Researcher: This site on Streptomyces ribosomal protein L7/L12 mixes greasy side chains with charged groups and exposed backbone. A nanobody has to cover the nonpolar patches without leaving buried polar groups unpaired.

The target sequence is: MAEPVTYAVLICDDEPYAALLTQVGGRSLDVVRVVRRLTGLSLSYSKLLVSRAPVIVLDGLPRDMAEAAVSDLVAAGAEAEVRAGSWTGLPASGDSLG

The starting nanobody, numbered sequentially along its chain, is: EVQLVESGGGLVQTGGSLRLSCTASGSPVRYLDMGWYRQVPGTQYELVAGINILGYTRYEDSVKGRFTISRDNAKNTLYLQMNSLKPEDTGMYYCAGYDVARLRWSWGQGTQVTVSS

Structure prediction before any mutation:
């Protein structure tokens, strides 16, 4: 039963939040597995993302989803926090496109 | 390295529709936080619509109900369906993608949308 992925529109109209991974901790493979589950990225991309800590793992989330993501990361041995999201990538007001 | 190419802009009358496309190379679009941005000359860029890697979408208030962002992972393409266009929607529209694992932004060169009365 194949439905278009985008038919079930996930909308965050309120102020977005992010899950920030601040420190990986001593159980890095467990943290990578959590990141892979949370993001849907491949194992290799998830390892790369974790290696960038401190790093935003997910942005553009409702607050409760960001809180749940942080909880999962902490349970895996990481330090993480909920941060106000910015829908990553808007240039600062003085920047140019190129 | 991610490259983004927009198409689909043009001149359209008020009340008309356009569909913008943004084809990515160098990364699957499912690994990118992506968005459509627009700029009217003399103003700052603004996010029109965004979609994160989990499929959560966000729209600027002035376009809600009229614009729809979507992506087709098989075609590696991001779309913006723009309906009920108004003159204030006129501007240069840019596709942007953020590679979350590499911490790197990519921008297209933009496509002009002009809405006449």
């Amino acid at each position: 039963m194949a439905e278009p992925v985008t038919y079930a529109v996930l909308i965050c109209d309120d102020e977005p939040y992010a899950a920030l991974l601040t420190q990986v901790g001593g159980r890095s493979l467990d943290v990578v597995r959590v990141v892979r589950r949370l993001t849907g990225l491949s194992l290799s991309y998830s390892k790369l993302l974790v290696s960038r800590a401190p790093v935003i793992v997910l942005d553009g989330l409702p607050r409760d989803m960001a809180e749940a993501a942080v909880s999962d990361l902490v349970a895996a041995g990481a330090e993480a926090e909920v941060r106000a999201g910015s829908w990553t990538g808007l240039p600062a007001s003085g920047d140019s496109l190129g | 390295e991610v490259q983004l190419v927009e198409s689909g802009g043009g001149l359209v009358q008020t009340g008309g529709s356009l569909r913008l496309s943004c084809t990515a190379s160098g990364s699957p679009v499912r690994y990118l936080d992506m968005g459509w941005y627009r700029q009217v000359p003399g103003t700052q860029y603004e996010l029109v619509a965004g979609i994160n890697i989990l499929g959560y979408t966000r729209y600027e208030d002035s376009v809600k109900g009229r614009f729809t962002i979507s992506r087709d992972n098989a075609k590696n393409t991001l779309y913006l369906q723009m309906n009920s266009l108004k003159p204030e929607d006129t501007g240069m529209y840019y596709c942007a993608g953020y590679d979350v694992a590499r911490l790197r932004w990519s921008w297209g060169q933009g496509t002009q949308v002009t809405v006449s009365s």

Modeller: Every structure and binding outcome we discuss is a computed prediction, not a measurement.

Researcher: Take binder Ile51 to Met with Ala101 to Leu. Ile51 grazes target Trp87, and Ala101 rests on target Tyr45. Is binding up, down or flat?

Modeller: Down, by prediction. Leu101 adds contacts with target Leu49 and Arg52, but binder Tyr31 loses its hydrogen bond to target Ser42. This variant cannot separate the two mutations.

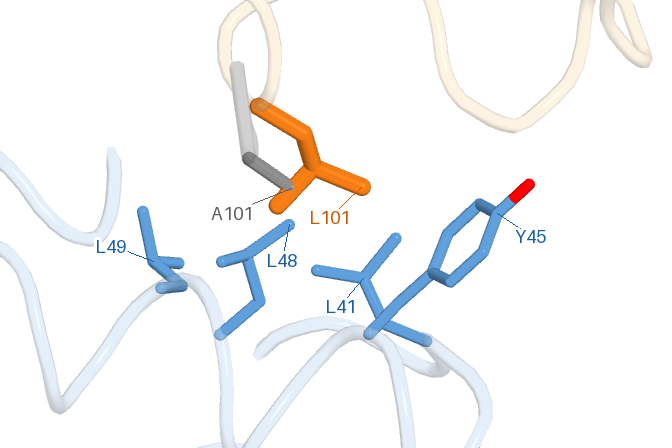
Ala101 to Leu near target Tyr45 and Leu49, with the old side chain gray, the new one orange and target residues blue. Each close-up shows one of several predicted models, with close polar atoms joined by dashes; the description keeps to bonds found in a majority of the models.

Researcher: In the binder's CDR3 loop, Leu103 lies against target Arg52 and Val55. Does Leu103 to Trp make it stickier?

Modeller: No, it is predicted to be far less sticky. Trp keeps both partners, but the pose shifts and binder Ile53 leaves target Leu58. The large ring probably fits only by displacing the binder.

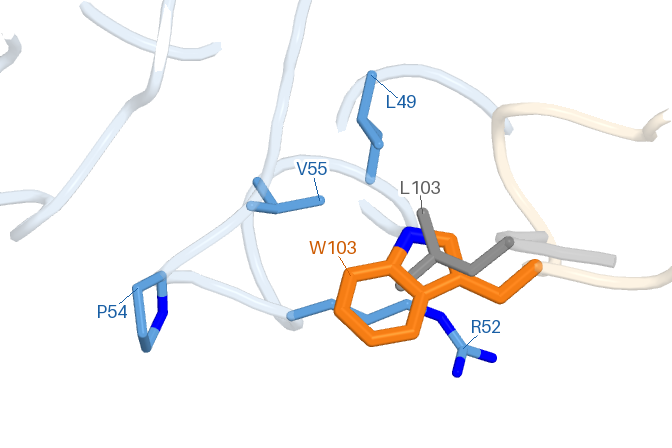
Leu103 to Trp near target Arg52 and Val55.

Researcher: Consider Gly55 to Arg, Thr57 to Ser and Arg102 to Ile. Gly55 skims target Leu10, Thr57 pairs backbones with target Leu10 and Cys12, and Arg102 meets target Leu48. Would one anticipate weaker binding?

Modeller: Yes, weaker binding is anticipated. Ser57 preserves the pairing and Arg55 adds little, while Ile102 gives up target Leu48, which may contribute.

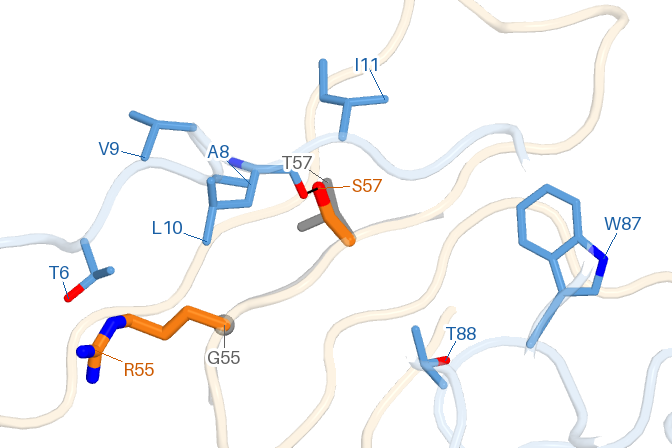
Thr57 to Ser and Gly55 to Arg near target Leu10 and Ile11.

Researcher: Leu54, in CDR2, sits against target Thr39 and Leu58. Tighter or looser after Leu54 to Met?

Modeller: Looser, as modelled. Met retains only target Leu58, suggesting that a branched side chain fills this spot better.

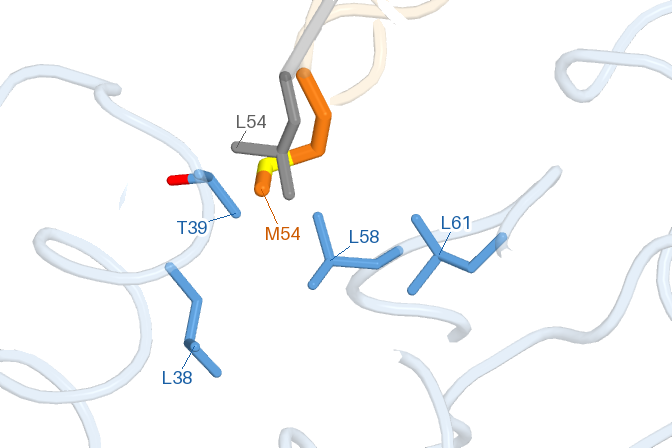
Leu54 to Met near target Thr39 and Leu58.

Researcher: Tyr31, in CDR1, touches target Leu41 and Tyr45 and hydrogen-bonds to the Ser42 backbone. Where does Tyr31 to Lys stand against the best design so far?

Modeller: Far behind in predicted binding, with no reliable pose. A charge may be unwelcome beside those hydrophobic residues.

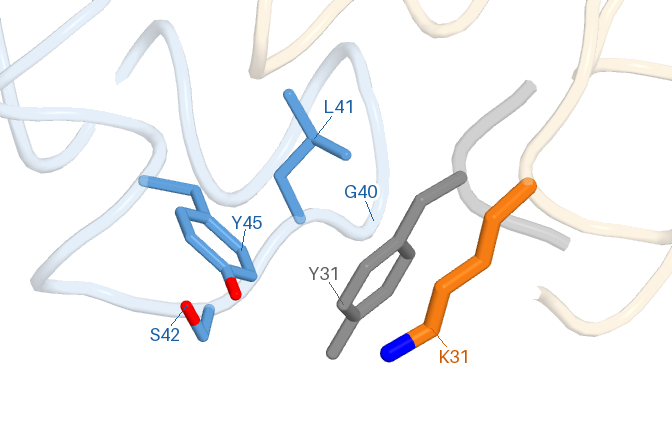
Tyr31 to Lys near target Leu41, Ser42 and Tyr45.

Researcher: What about Ala101 to Leu alone, where Ala meets target Tyr45: up, down or flat?

Modeller: Predicted binding is down. Leu also reaches target Leu48 and Arg52, but the binder shifts and loses its bond to target Ser42. The extra bulk seems to cost more than it gains.

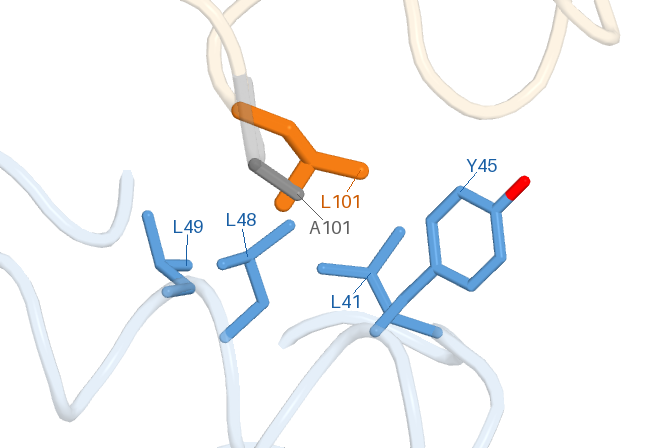
Ala101 to Leu near target Tyr45 and Leu48.

Researcher: Binder Asp33 hardly reaches target Asp59 and Thr88, while Leu54 contacts target Thr39 and Leu58. Do Asp33 to Asn and Leu54 to Ile make it stickier?

Modeller: Yes, stickier in the prediction, and both carry forward. Asn33 settles against target Gly89, Ile54 adds target Leu61, and the framework engages target Gly94 and Leu97. Either better hydrophobic fit or less repulsion from target Asp59 could be responsible.

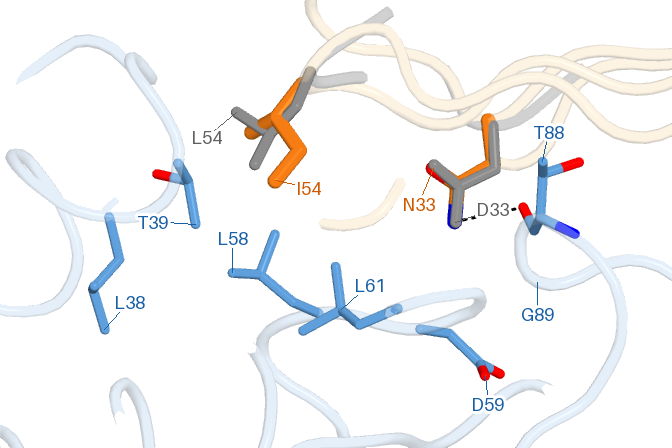
Leu54 to Ile and Asp33 to Asn near target Leu58, Asp59, Leu61 and Gly89.

Researcher: Binder Val100 now only brushes target Leu41 and Leu49. Would one expect Val100 to Trp to bind less well?

Modeller: Yes, much weaker binding is expected. Trp presses on target Leu49, but hydrogen bonds to target Ser42 and Leu10 disappear elsewhere. Its size probably disturbs the other loops' seating.

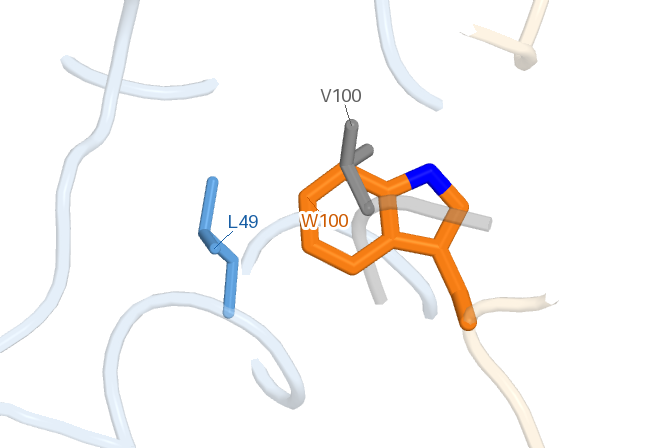
Val100 to Trp near target Leu49, with the old binder laid onto the new pose.

Researcher: Take Tyr31 to Ile, Val100 to Ile and Leu103 to Tyr. On the target, Tyr31 contacts Leu41, Ser42 and Tyr45, Val100 skims Leu41 and Leu49, and Leu103 meets Arg52. Tighter or looser?

Modeller: Looser, by prediction. Ile100 closes on target Leu49 and Tyr103 keeps target Arg52, but Ile31 lacks the hydrogen bond and binder Tyr37 leaves target Gly94. No single cause stands out.

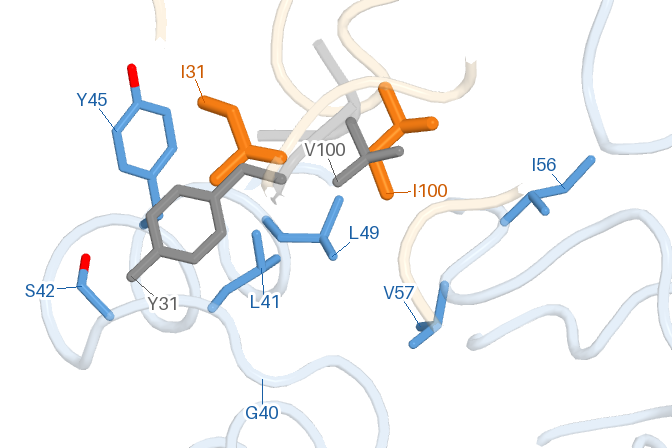
Tyr31 to Ile and Val100 to Ile near target Leu41, Tyr45 and Leu49.

Researcher: Starting from those same Tyr31 contacts, where does Tyr31 to Asn stand?

Modeller: Ahead in predicted binding, so it is kept. Asn still lies against target Leu41 and Tyr45 without bonding to Ser42, so that bond appears dispensable. A compact, neutral residue may sit more easily here, though the contacts do not explain the gain.

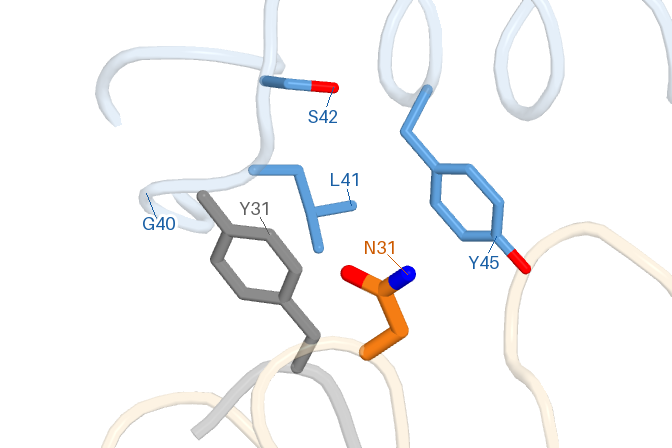
Tyr31 to Asn near target Leu41, Ser42 and Tyr45.

Researcher: Binder Ile54 covers target Thr39, Leu58 and Leu61, while Arg102 hydrogen-bonds to target Tyr45 and touches Leu48. Up, down or flat after Ile54 to Asn with Arg102 to Ile?

Modeller: Sharply down in the prediction, with no dependable pose. A polar amide probably suits the leucine patch poorly, but losing the arginine could also matter.

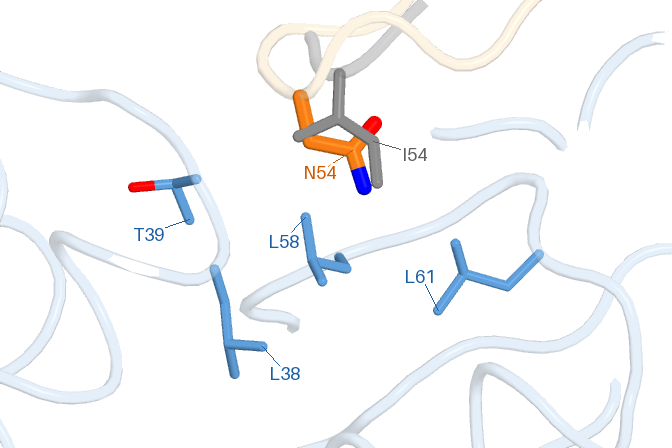
Ile54 to Asn near target Thr39, Leu58 and Leu61.

Researcher: Binder Arg30 grazes target Gly40 and Leu41. Ala101 now touches target Tyr45, Leu48 and Leu49, and its backbone bonds to Arg52. Do Arg30 to Gln and Ala101 to Asp make it stickier?

Modeller: No, far less sticky as modelled. Asp101 gains a salt bridge with target Arg52 but loses Tyr45 and Leu49, and Gln30 has no lasting contact. Binder Thr57 also loses part of its hydrogen bonding. The new charge pair apparently cannot repay those losses.

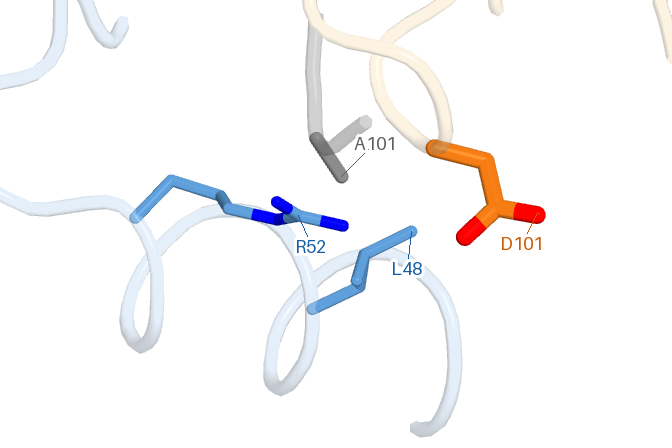
Ala101 to Asp near target Leu48 and Arg52, with the old binder laid onto the new pose.

Researcher: Consider Asn31 to Tyr, Val100 to Ile and Ala101 to Pro. Asn31 meets target Leu41 and Tyr45, Val100 skims target Leu41, Leu49 and Val55, and Ala101 sits as just described. Would one anticipate weaker binding?

Modeller: Yes, much weaker binding is anticipated. Tyr31 keeps the same partners and Ile100 engages target Leu49. Pro101, lacking a backbone NH, loses the bond to target Arg52, and binder Asp99 loses its bond to target Tyr45. Undoing the favorable Asn31 plausibly contributes.

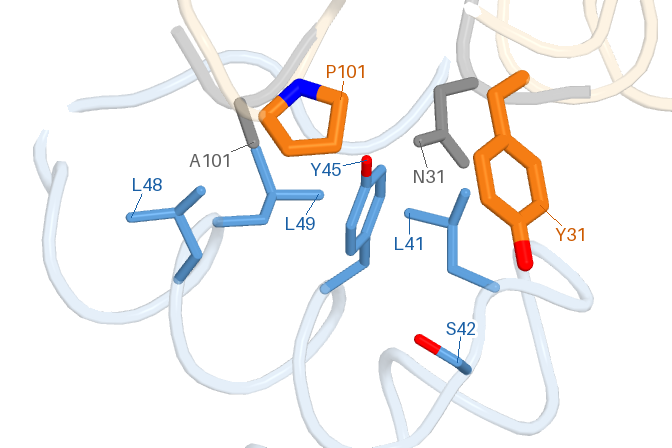
Ala101 to Pro and Asn31 to Tyr near target Leu41, Tyr45 and Leu48.

Researcher: Binder Met34, in CDR1, has no consistent target contact. Tighter or looser after Met34 to Tyr?

Modeller: Much looser, as computed. Tyr scarcely reaches target Thr88 and Leu90, and binder Thr57 loses a bond to target Leu10. This position usually faces the nanobody core, so a ring may distort the loops' support.

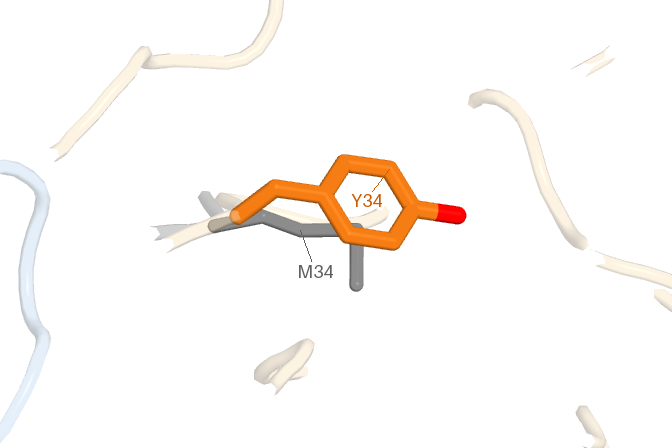
Met34 to Tyr, with no target residue close enough to be drawn.

Researcher: Binder Ile53 rests on target Thr39 and Leu58, and Asp99 hydrogen-bonds to target Tyr45. Where does Ile53 to Tyr with Asp99 to Val stand?

Modeller: Far behind in predicted binding, and its placement is uncertain. Crowding at position 53 and removal of a polar partner at 99 are both possible causes.

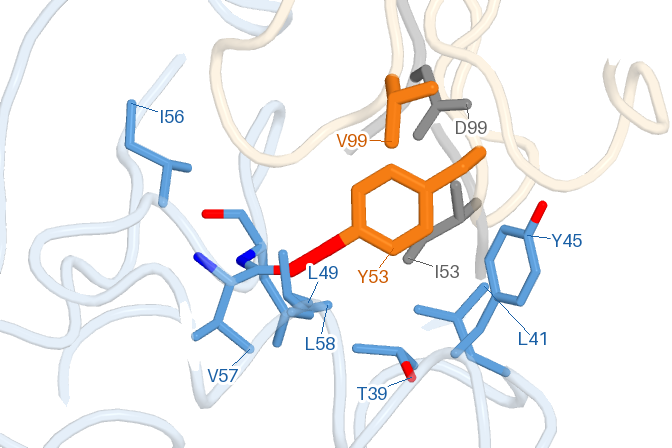
Ile53 to Tyr and Asp99 to Val near target Thr39, Tyr45 and Leu58.

Researcher: Take Ala101 to Pro, Arg102 to Val and Trp105 to Phe. Ala101 and Arg102 both touch target Tyr45 and Leu48, bonding to Arg52 and Tyr45 respectively, while Trp105 just brushes target Gly89. Up, down or flat?

Modeller: Up, by prediction, and all three are kept. Pro101 lies against target Leu41 and Tyr45, Val102 only grazes target Arg52, and Phe105 nestles against target Leu90 and Pro91. The smaller ring may fit that loop better, but the credit belongs to the combination.

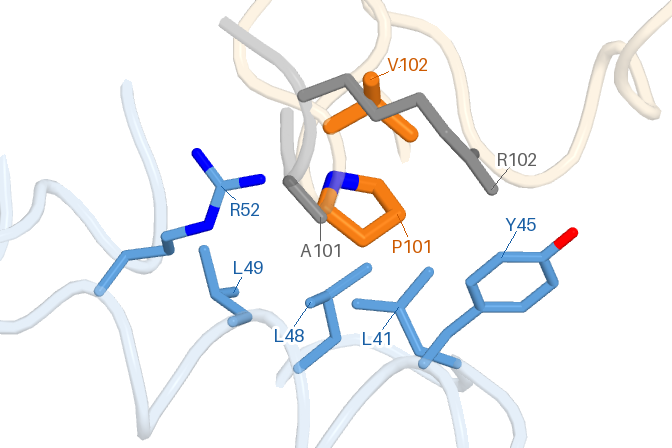
Ala101 to Pro and Arg102 to Val near target Leu41, Tyr45 and Arg52.

Researcher: Binder Gly35 skims target Leu90. Arg58 contacts target Cys12, Pro16, Trp87 and Thr88 and bonds to the Asp14 and Gly60 backbones. Do Gly35 to Met and Arg58 to Asn make it stickier?

Modeller: No, it is predicted to be far less sticky. Both new residues touch target Trp87 and Asn58 bonds to target Cys12, but the arginine's hydrogen bonds vanish and the pose moves. Asn is probably too short to replace them, and Met may add crowding.

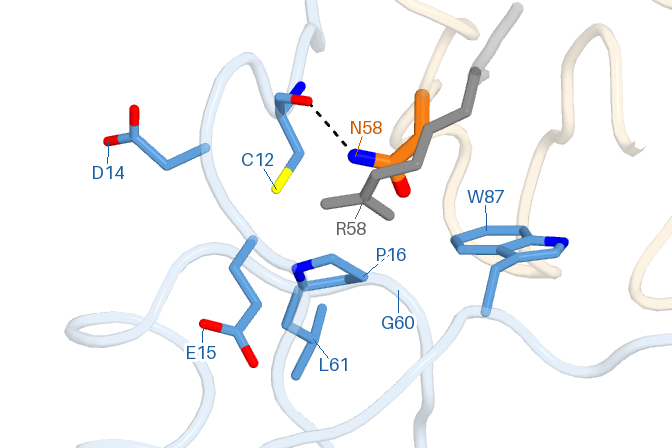
Arg58 to Asn near target Cys12, Asp14, Gly60 and Trp87.

Researcher: Which design is best overall?

Modeller: The one combining Tyr31 to Asn, Asp33 to Asn, Leu54 to Ile, Ala101 to Pro, Arg102 to Val and Trp105 to Phe. It is predicted to bind far better than the start, with a confidently modelled interface.

Its sequence is: EVQLVESGGGLVQTGGSLRLSCTASGSPVRNLNMGWYRQVPGTQYELVAGINIIGYTRYEDSVKGRFTISRDNAKNTLYLQMNSLKPEDTGMYYCAGYDVPVLRFSWGQGTQVTVSS

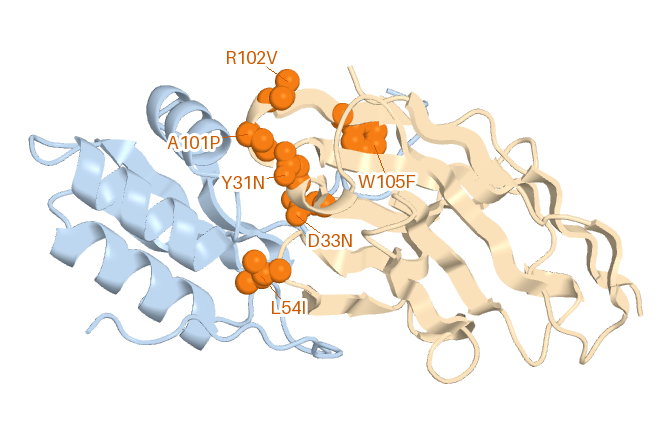
The final complex, with the target pale blue, the binder pale orange and side chains that differ from the start as orange spheres.

Researcher: What does this target want from a binder?

Modeller: The predictions favor branched hydrophobic residues at binder positions 53 and 54, against target Thr39 and Leu58. Beside them, binder Tyr56 covers target Leu10 and Leu61, Thr57 pairs with the target backbone, and the long Arg58 reaches further backbone groups. In CDR1 they favor neutral Asn at 31 and, alongside Ile54, at 33. In CDR3 they favor modest aliphatic residues at 100 and 103, with Pro101, Val102 and Phe105 as a set, while the framework holds the target's tail.

They disfavor Lys at 31, Tyr at 34, Met at 54, Leu at 101 and Trp at 100 or 103. Above all, they caution against buying a local contact with bulk that unsettles the rest of the interface.